# Side-chain preferences of a nanobody against a Corynebacterium DNA-binding protein

A glutamate, set in a loop between a proline and a phenylalanine, is the most distinctive residue of the site studied here. It belongs to a DNA-binding protein from Corynebacterium, and the binder is a nanobody. All structures and binding effects described are predictions, and none comes from measurement.

Target sequence: MFHDDALNASSGQLSDRTSTRIRTCVATRERKPDRELLRVVESPEFPGVILPDPKRRMPGRGAWLTPSIDALDLAEQRRAFGRALRVSTTVDAGHVRTYLAENAGPDFCKED

Starting nanobody: EVQLVESGGGLVQAGGSLRLSCVASGIAVEDHYLAWYRQPPGNERDWVATIILKITLYADSVKGRFTVSRDNAKNTLYLQMNSLEPEDTATYYCWDYNNAIWGQGTLVTVSS

The predicted pose of the binder on its target:
């Protein structure tokens, strides 16, 4: 849920000092607050292996994914990880799938 | 200040077992991407194993013989090495991807 209340149209002060950031889901192309998305990164040791980064601590280029199996399937179908992460090899998102199966749901805006 | 301190190395006969420890300070091991690397005499450092979240990854040469784990209460990363071979002789280092920091290393010598 965005912090913008329709009750009070502030004069252009939409960007505040909160940590709300808007990112584009690599699968659906929807723009969402980053707390509603899972950051994923390429493994430093295995080119093409994509890892979940729910605490956003992994260095390097990341991509953002709606945290659902459907979104993951769509990203794989569209080969979205390769383009977003600039991966030149076959993409393996198996670890992301396992993570989502264990943790994902409509309420993935909070990590632990 | 972030520090990683390895211990547990030594001389062991082929076929033996050894457990290495990496005690961290300045970080929580449960929150970081951590790895073991090794440097055989006269060679470059080779990746051994990585632990991130509940995911463990292993180099093919150690898969099935080595197990990486951590103890969050002791803030310690472990490498259990079983069925050791002379080719496992190396200085073993722990690595924190998030801070790009190495430990000082611990020497493992496997005699035939």
């Amino acid at each position: 849920m965005f912090h913008d209340d329709a009750l009070n149209a502030s004069s252009g002060q939409l960007s505040d000092r909160t940590s709300t950031r808007i990112r584009t889901c690599v699968a659906t192309r929807e723009r969402k607050p980053d707390r509603e998305l899972l950051r994923v990164v390429e493994s430093p040791e295995f080119p093409g292996v994509i890892l979940p980064d729910p605490k956003r601590r992994m260095p390097g280029r990341g991509a953002w994914l709606t945290p659902s199996i459907d979104a993951l399937d769509l990203a794989e179908q569209r080969r979205a990880f390769g383009r977003a992460l600039r991966v030149s090899t076959t993409v393996d998102a198996g670890h992301v799938r396992t993570y989502l199966a264990e943790n994902a749901g409509p309420d993935f805006c909070k990590e632990d | 200040e972030v520090q990683l301190v390895e211990s547990g190395g030594g001389l062991v006969q082929a076929g033996g077992s050894l457990r290495l420890s990496c005690v961290a300070s300045g970080i929580a091991v449960e929150d970081h991407y951590l790895a073991w690397y090794r440097q055989p005499p006269g060679n470059e450092r080779d990746w051994v194993a990585t632990i991130i979240l509940k995911i463990t990854l292993y180099a093919d040469s150690v898969k099935g013989r080595f197990t990486v784990s951590r103890d969050n209460a002791k803030n310690t990363l472990y490498l259990q090495m079983n069925s050791l071979e002379p080719e496992d002789t190396a200085t073993y280092y722990c690595w924190d991807y998030n801070n790009a920091i190495w430990g000082q290393g611990t020497l493992v010598t496997v005699s035939s």

Numbering runs sequentially along each chain, without an antibody scheme. Substitutions are always in the binder, and each is made on the best design so far.

## I55V

Binder Ile55, in CDR2, rests against target Pro52 and His95. The predicted consequence of I55V for complex formation is a large loss. No reliable pose emerges, but valine, one carbon shorter, may be unable to reach both rings.

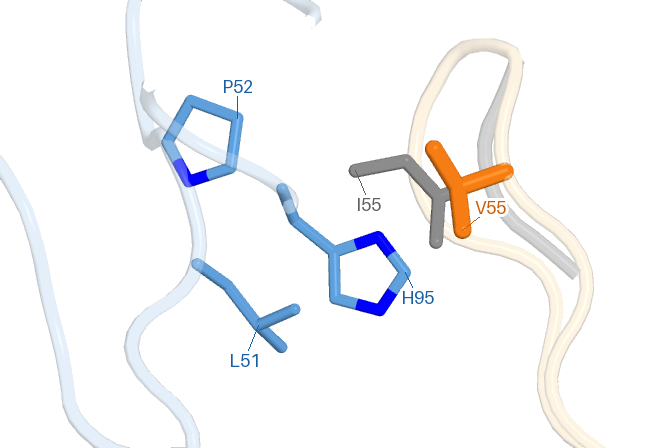
I55V overlaid on the earlier pose near target Leu51, Pro52 and His95, with the old side chain gray, the new one orange and target residues blue. Dashes in these pictures mark polar contacts in a single prediction; the discussion ignores those that don't recur across predictions.

## L57K

Binder Leu57, also in CDR2, lies against target Phe46 and His95. In the prediction, L57K looks like a much worse binder than the starting design. Its placement is uncertain; a charged amine is probably ill suited to this largely nonpolar patch.

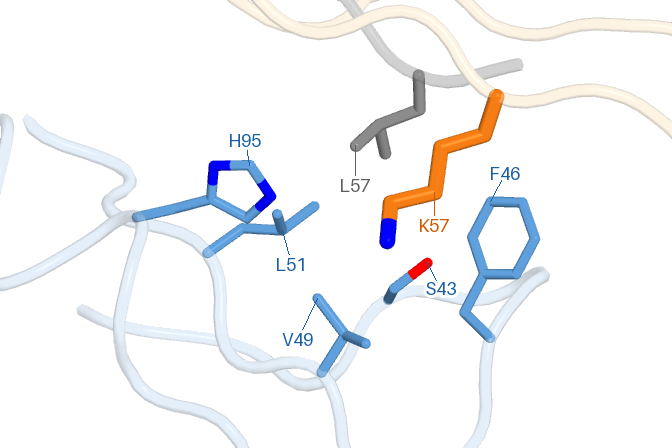
L57K beside target Phe46, Val49, Leu51 and His95.

## N98D

Binder Asn98, in CDR3, contacts target Arg57 and hydrogen-bonds to its backbone. Carrying N98D, the nanobody is impaired in predicted binding, and no dependable pose is found. Although an acid might seem a natural partner for arginine, aspartate lacks the amide hydrogens that asparagine could offer a backbone carbonyl.

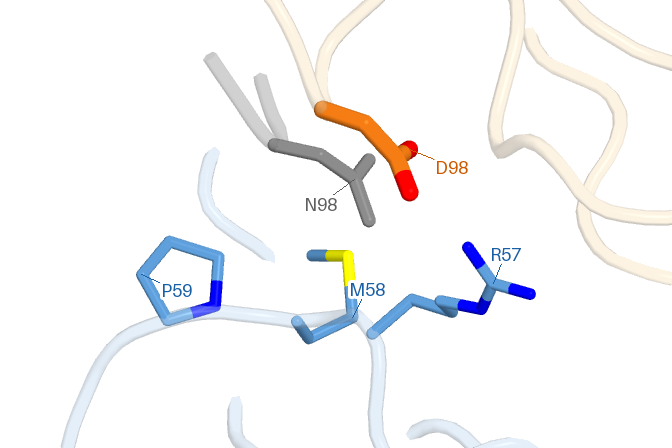
N98D beside target Arg57, Met58 and Pro59.

## T50H

Binder Thr50, in CDR2, only grazes target Glu45. T50H brings a large loss in modelled binding. The complex cannot be placed with confidence, perhaps because the bulkier imidazole crowds the space around the glutamate.

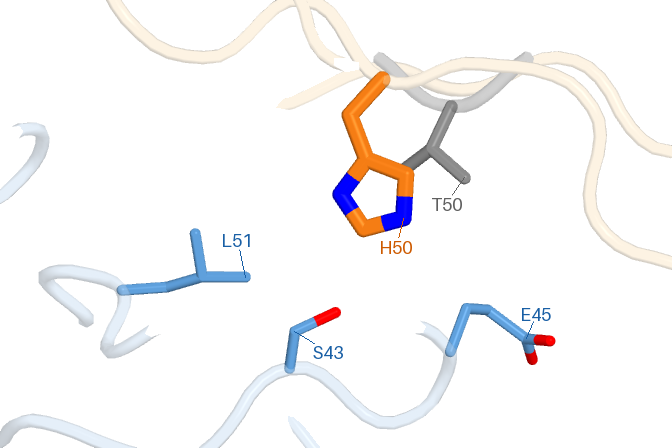
T50H beside target Ser43, Glu45 and Leu51.

## L53T

Binder Leu53, in CDR2, nestles against target Pro52, Pro54 and Tyr99. The L53T variant is predicted to be a far worse binder than the starting design. Its pose is unresolved, but a short, polar threonine would plausibly cover these rings poorly.

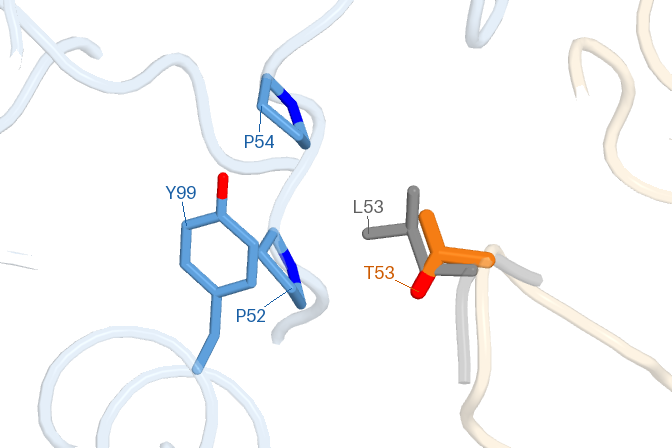
L53T overlaid on the earlier pose near target Pro52, Pro54 and Tyr99.

## I52Y

Binder Ile52, in CDR2, touches only target Leu51. With I52Y, computed binding is greatly improved, and the variant becomes the best design so far.

The tyrosine keeps that contact, reaches target Met58 and hydrogen-bonds to the backbone of target Pro52. Binder Tyr33 exchanges its hydrogen bond to target Asp53 for one to Glu45, and now leans on Pro44 and Glu45. Binder Tyr97 loses its bond to that glutamate, and binder Ile55 its contact with target Pro52. The gain probably reflects a ring that covers more nonpolar surface while its hydroxyl finds a partner.

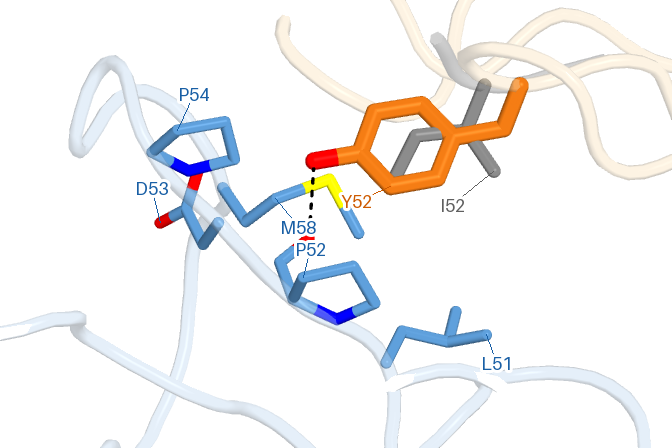
I52Y beside target Leu51, Pro52, Asp53 and Met58.

## Y52N

Binder Tyr52 now spans target Leu51 and Met58 and bonds to the Pro52 backbone. For Y52N, the expected effect on complex formation is a large loss, with no trustworthy pose. Asparagine can form hydrogen bonds but presumably lacks the necessary reach and nonpolar surface.

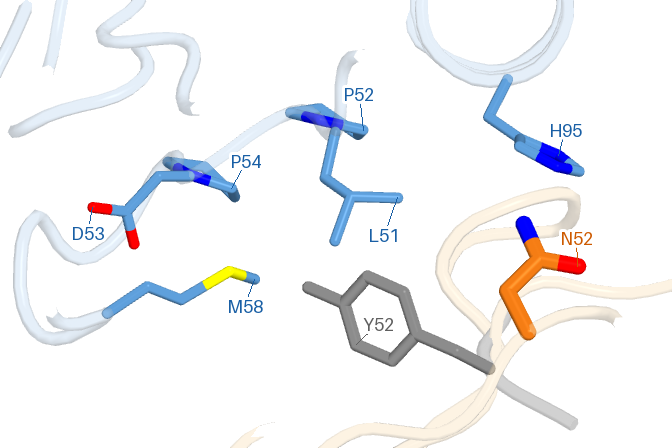
Y52N beside target Leu51, Pro52 and Met58.

## W95L

Binder Trp95, in CDR3, has only marginal contact with target Glu45. The modelled W95L variant looks much worse than the best design so far and has no well-defined pose. So small a contact does not explain the result; the indole may instead support neighbouring binder residues.

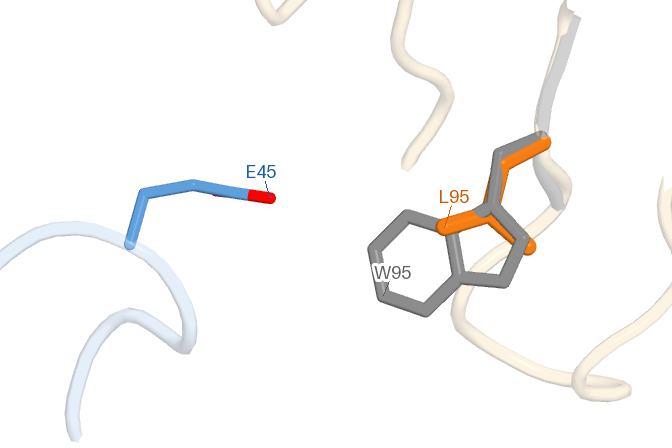
W95L overlaid on the earlier pose near target Glu45.

## Y33V

Binder Tyr33, in CDR1, contacts target Pro44, Glu45, Leu51 and Met58 and hydrogen-bonds to the glutamate. Carrying Y33V, the nanobody is predicted to bind less well.

Valine touches only target Arg57 and Met58. Binder Tyr52 trades target Leu51 and the Pro52 backbone for Asp53, while binder Asp31 replaces a salt bridge to target Arg57 with a backbone hydrogen bond. Losing the ring and hydroxyl appears to unsettle the neighbouring contacts as well.

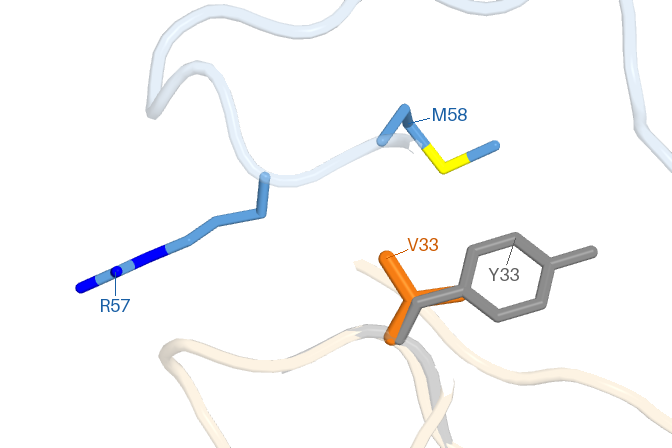
Y33V beside target Arg57 and Met58, with the old binder overlaid on the new pose.

## L57Y

Binder Leu57 at this stage touches target Phe46. The computed consequence of L57Y is a large loss in binding.

The tyrosine retains Phe46 and adds packing and a hydrogen bond with target His95. Binder His32 gains a bond to target Arg57, and binder Trp47 and Tyr97 gain bonds to target Glu45. However, binder Tyr37 loses its bond to the glutamate, and Tyr97 leaves target Met58 and Pro59. These contacts do not readily explain the size of the loss, though the larger ring may displace the binder.

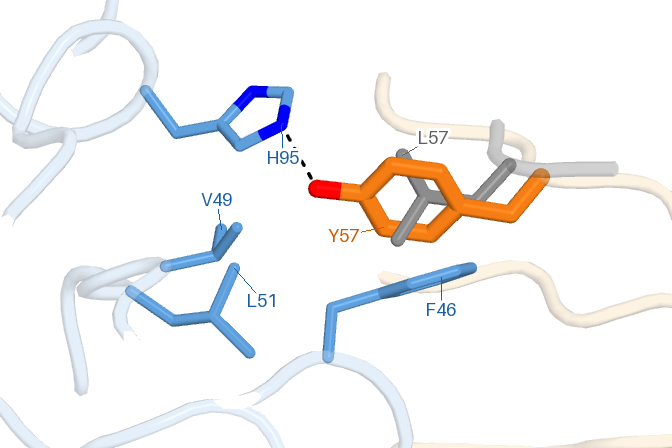
L57Y beside target Phe46, Val49, Leu51 and His95.

## N98Y

Binder Asn98 still hydrogen-bonds to the backbone of target Arg57. The N98Y variant looks like a better binder in the prediction and becomes the best design so far.

Tyrosine gives up that bond and lies against target Arg57 and Met58. Binder Ile55 gains contact with target Leu51 and Pro52, and binder Leu57 with target His95. Lost are the binder's Asp31 salt bridge to target Arg57, its Tyr37 bond to target Glu45 and its Tyr52 contact with target Met58. A broad ring, which neither asparagine nor aspartate offers, probably suits the long arginine side chain.

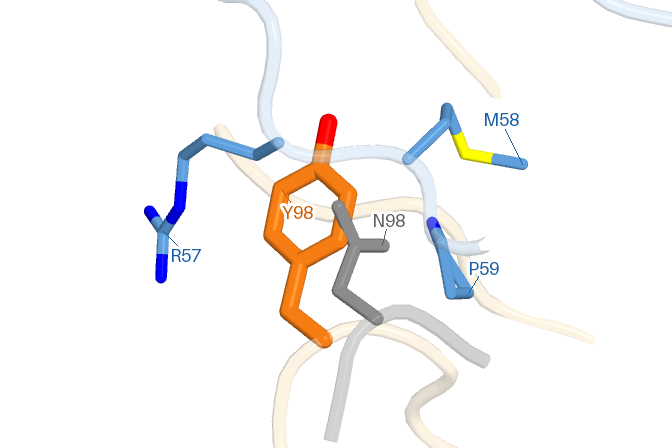
N98Y beside target Arg57, Met58 and Pro59.

## L57I

Binder Leu57 now rests on target His95. With L57I, the nanobody is severely impaired in modelled binding. Isoleucine contacts target Phe46 instead. Since even an isomer fares as badly as lysine and tyrosine, the position seems to depend on leucine's particular shape.

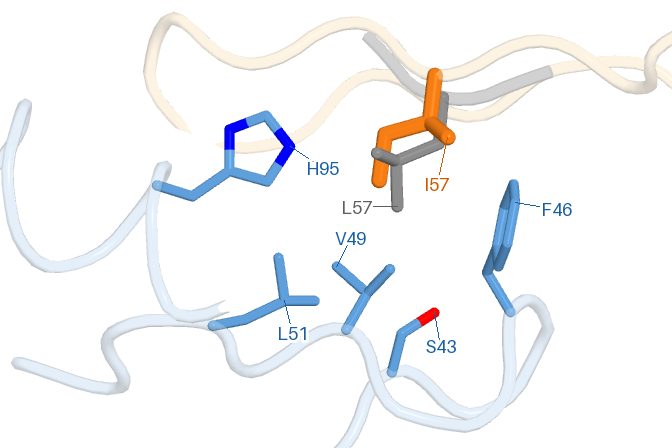
L57I beside target Phe46, Leu51 and His95.

## Y33W

Binder Tyr33 continues to hydrogen-bond to target Glu45 while touching Pro44, Leu51 and Met58. The predicted effect of Y33W on complex formation is a large loss.

Tryptophan keeps the nonpolar contacts and adds target Pro59, but no longer engages the glutamate, and binder Tyr52 leaves target Leu51. Valine incurs both these losses too, suggesting that tyrosine's size and hydroxyl matter together.

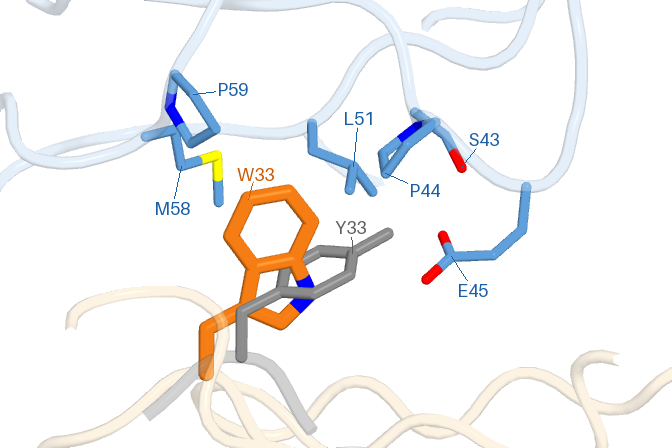
Y33W beside target Pro44, Glu45, Leu51, Met58 and Pro59.

## Y97L

Binder Tyr97, in CDR3, sits against target Pro44 and Glu45 and, in this design, hydrogen-bonds to the latter. The Y97L variant is predicted to be a better binder and is carried forward as the best design so far.

Leucine lies on target Met58 and Pro59 instead. Binder Tyr37 regains its bond to target Glu45, and target Met58 recovers contact with binder Tyr52 while losing Tyr98. A compact aliphatic side chain may fit this nonpolar surface better and leave the glutamate to other partners.

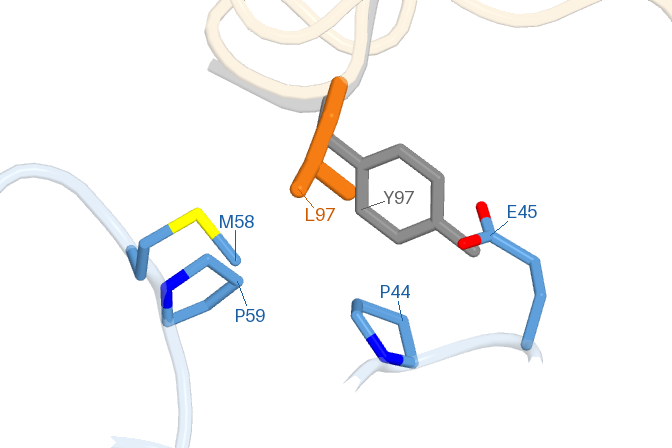
Y97L beside target Pro44, Glu45, Met58 and Pro59.

## K54R

Binder Lys54, in CDR2, forms a salt bridge with target Glu102. Carrying K54R, the nanobody is essentially unchanged in computed binding, and lysine is retained. Arginine only brushes the glutamate, so the bridge may contribute little, or the conserved charge may suffice.

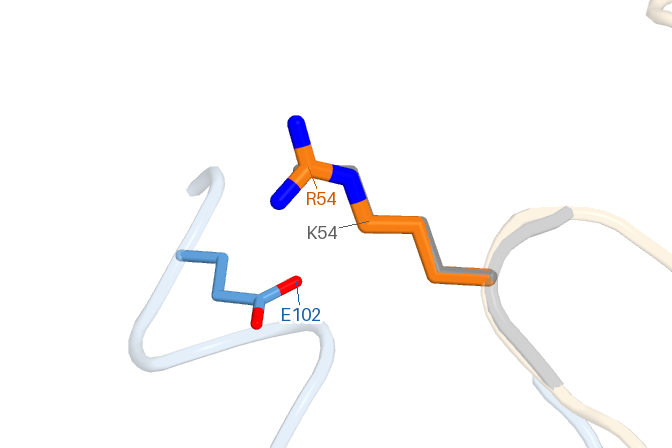
K54R beside target Glu102.

## L97F

Binder Leu97 covers target Met58 and Pro59. The modelled consequence of L97F is a loss in binding.

Phenylalanine keeps both contacts and adds target Pro44. Binder Tyr33 gains a hydrogen bond to target Ser43 and binder Leu57 touches target Phe46, but binder Tyr52 loses target Met58. That last contact is also missing just before leucine replaces tyrosine here, so an aromatic ring may hinder packing around the methionine.

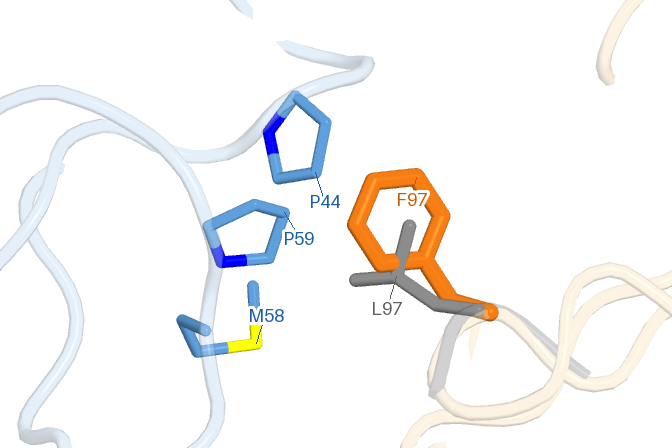
L97F beside target Pro44, Met58 and Pro59.

## A35G

Binder Ala35, in CDR1, scarcely reaches target Glu45. In the prediction, A35G looks neither better nor worse than the best design so far, and alanine stays. Glycine makes no persistent target contact, suggesting that the methyl group adds little.

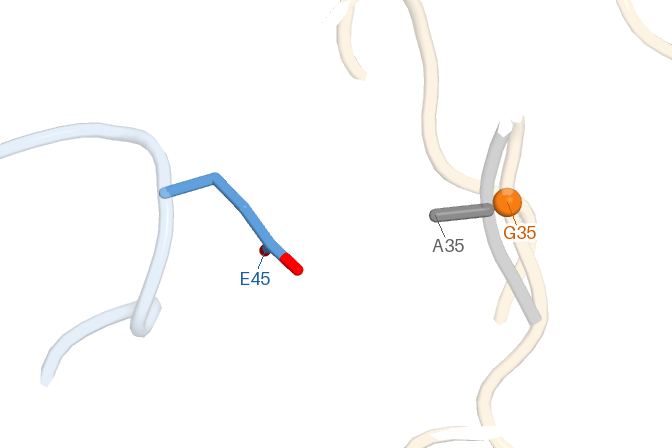
A35G beside target Glu45.

## The resulting design

The best design overall carries I52Y, N98Y and Y97L. Its interface is modelled with confidence, and its predicted binding is far better than that of the starting nanobody.

Final sequence: EVQLVESGGGLVQAGGSLRLSCVASGIAVEDHYLAWYRQPPGNERDWVATIYLKITLYADSVKGRFTVSRDNAKNTLYLQMNSLEPEDTATYYCWDLYNAIWGQGTLVTVSS

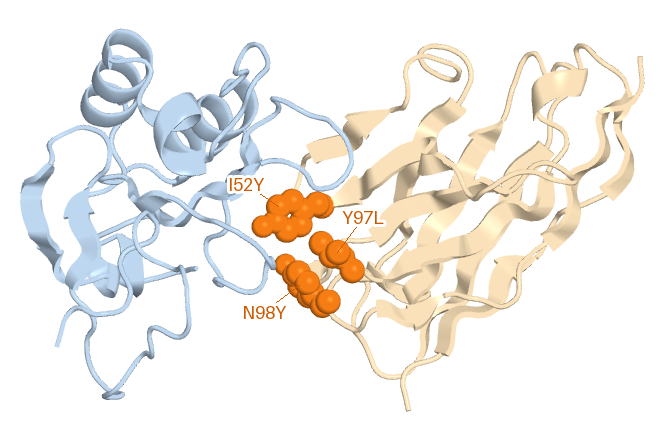
The final complex, with the target pale blue, the binder pale orange and side chains that differ from the start shown as orange spheres.

## What the target asks of a binder

The predictions favor hydroxyl partners for target Glu45, supplied by binder Tyr33, Thr50 and framework Tyr37, with framework Trp47 lying against target Glu45 and Phe46. They also favor close coverage of the adjacent nonpolar surface. Binder position 52 does best with a tyrosine that spans target Leu51 and Met58 and bonds to the Pro52 backbone. Position 97 prefers leucine over target Met58 and Pro59, and position 98 tyrosine against target Arg57.

In CDR2, the models favor retaining Leu53 against target Pro54 and Tyr99, and Ile55 and Leu57 against target Leu51 and His95. Binder Trp95 is also worth keeping despite its slight contact, whereas positions 35 and 54 tolerate the conservative substitutions tried.

The predictions argue against shorter side chains at binder positions 33, 52, 53, 55 and 95, bulkier rings at 33, 50 and 97, an acid at 98, and lysine, tyrosine or isoleucine at 57. Across the site, a well-fitting shape appears to count for more than added contacts.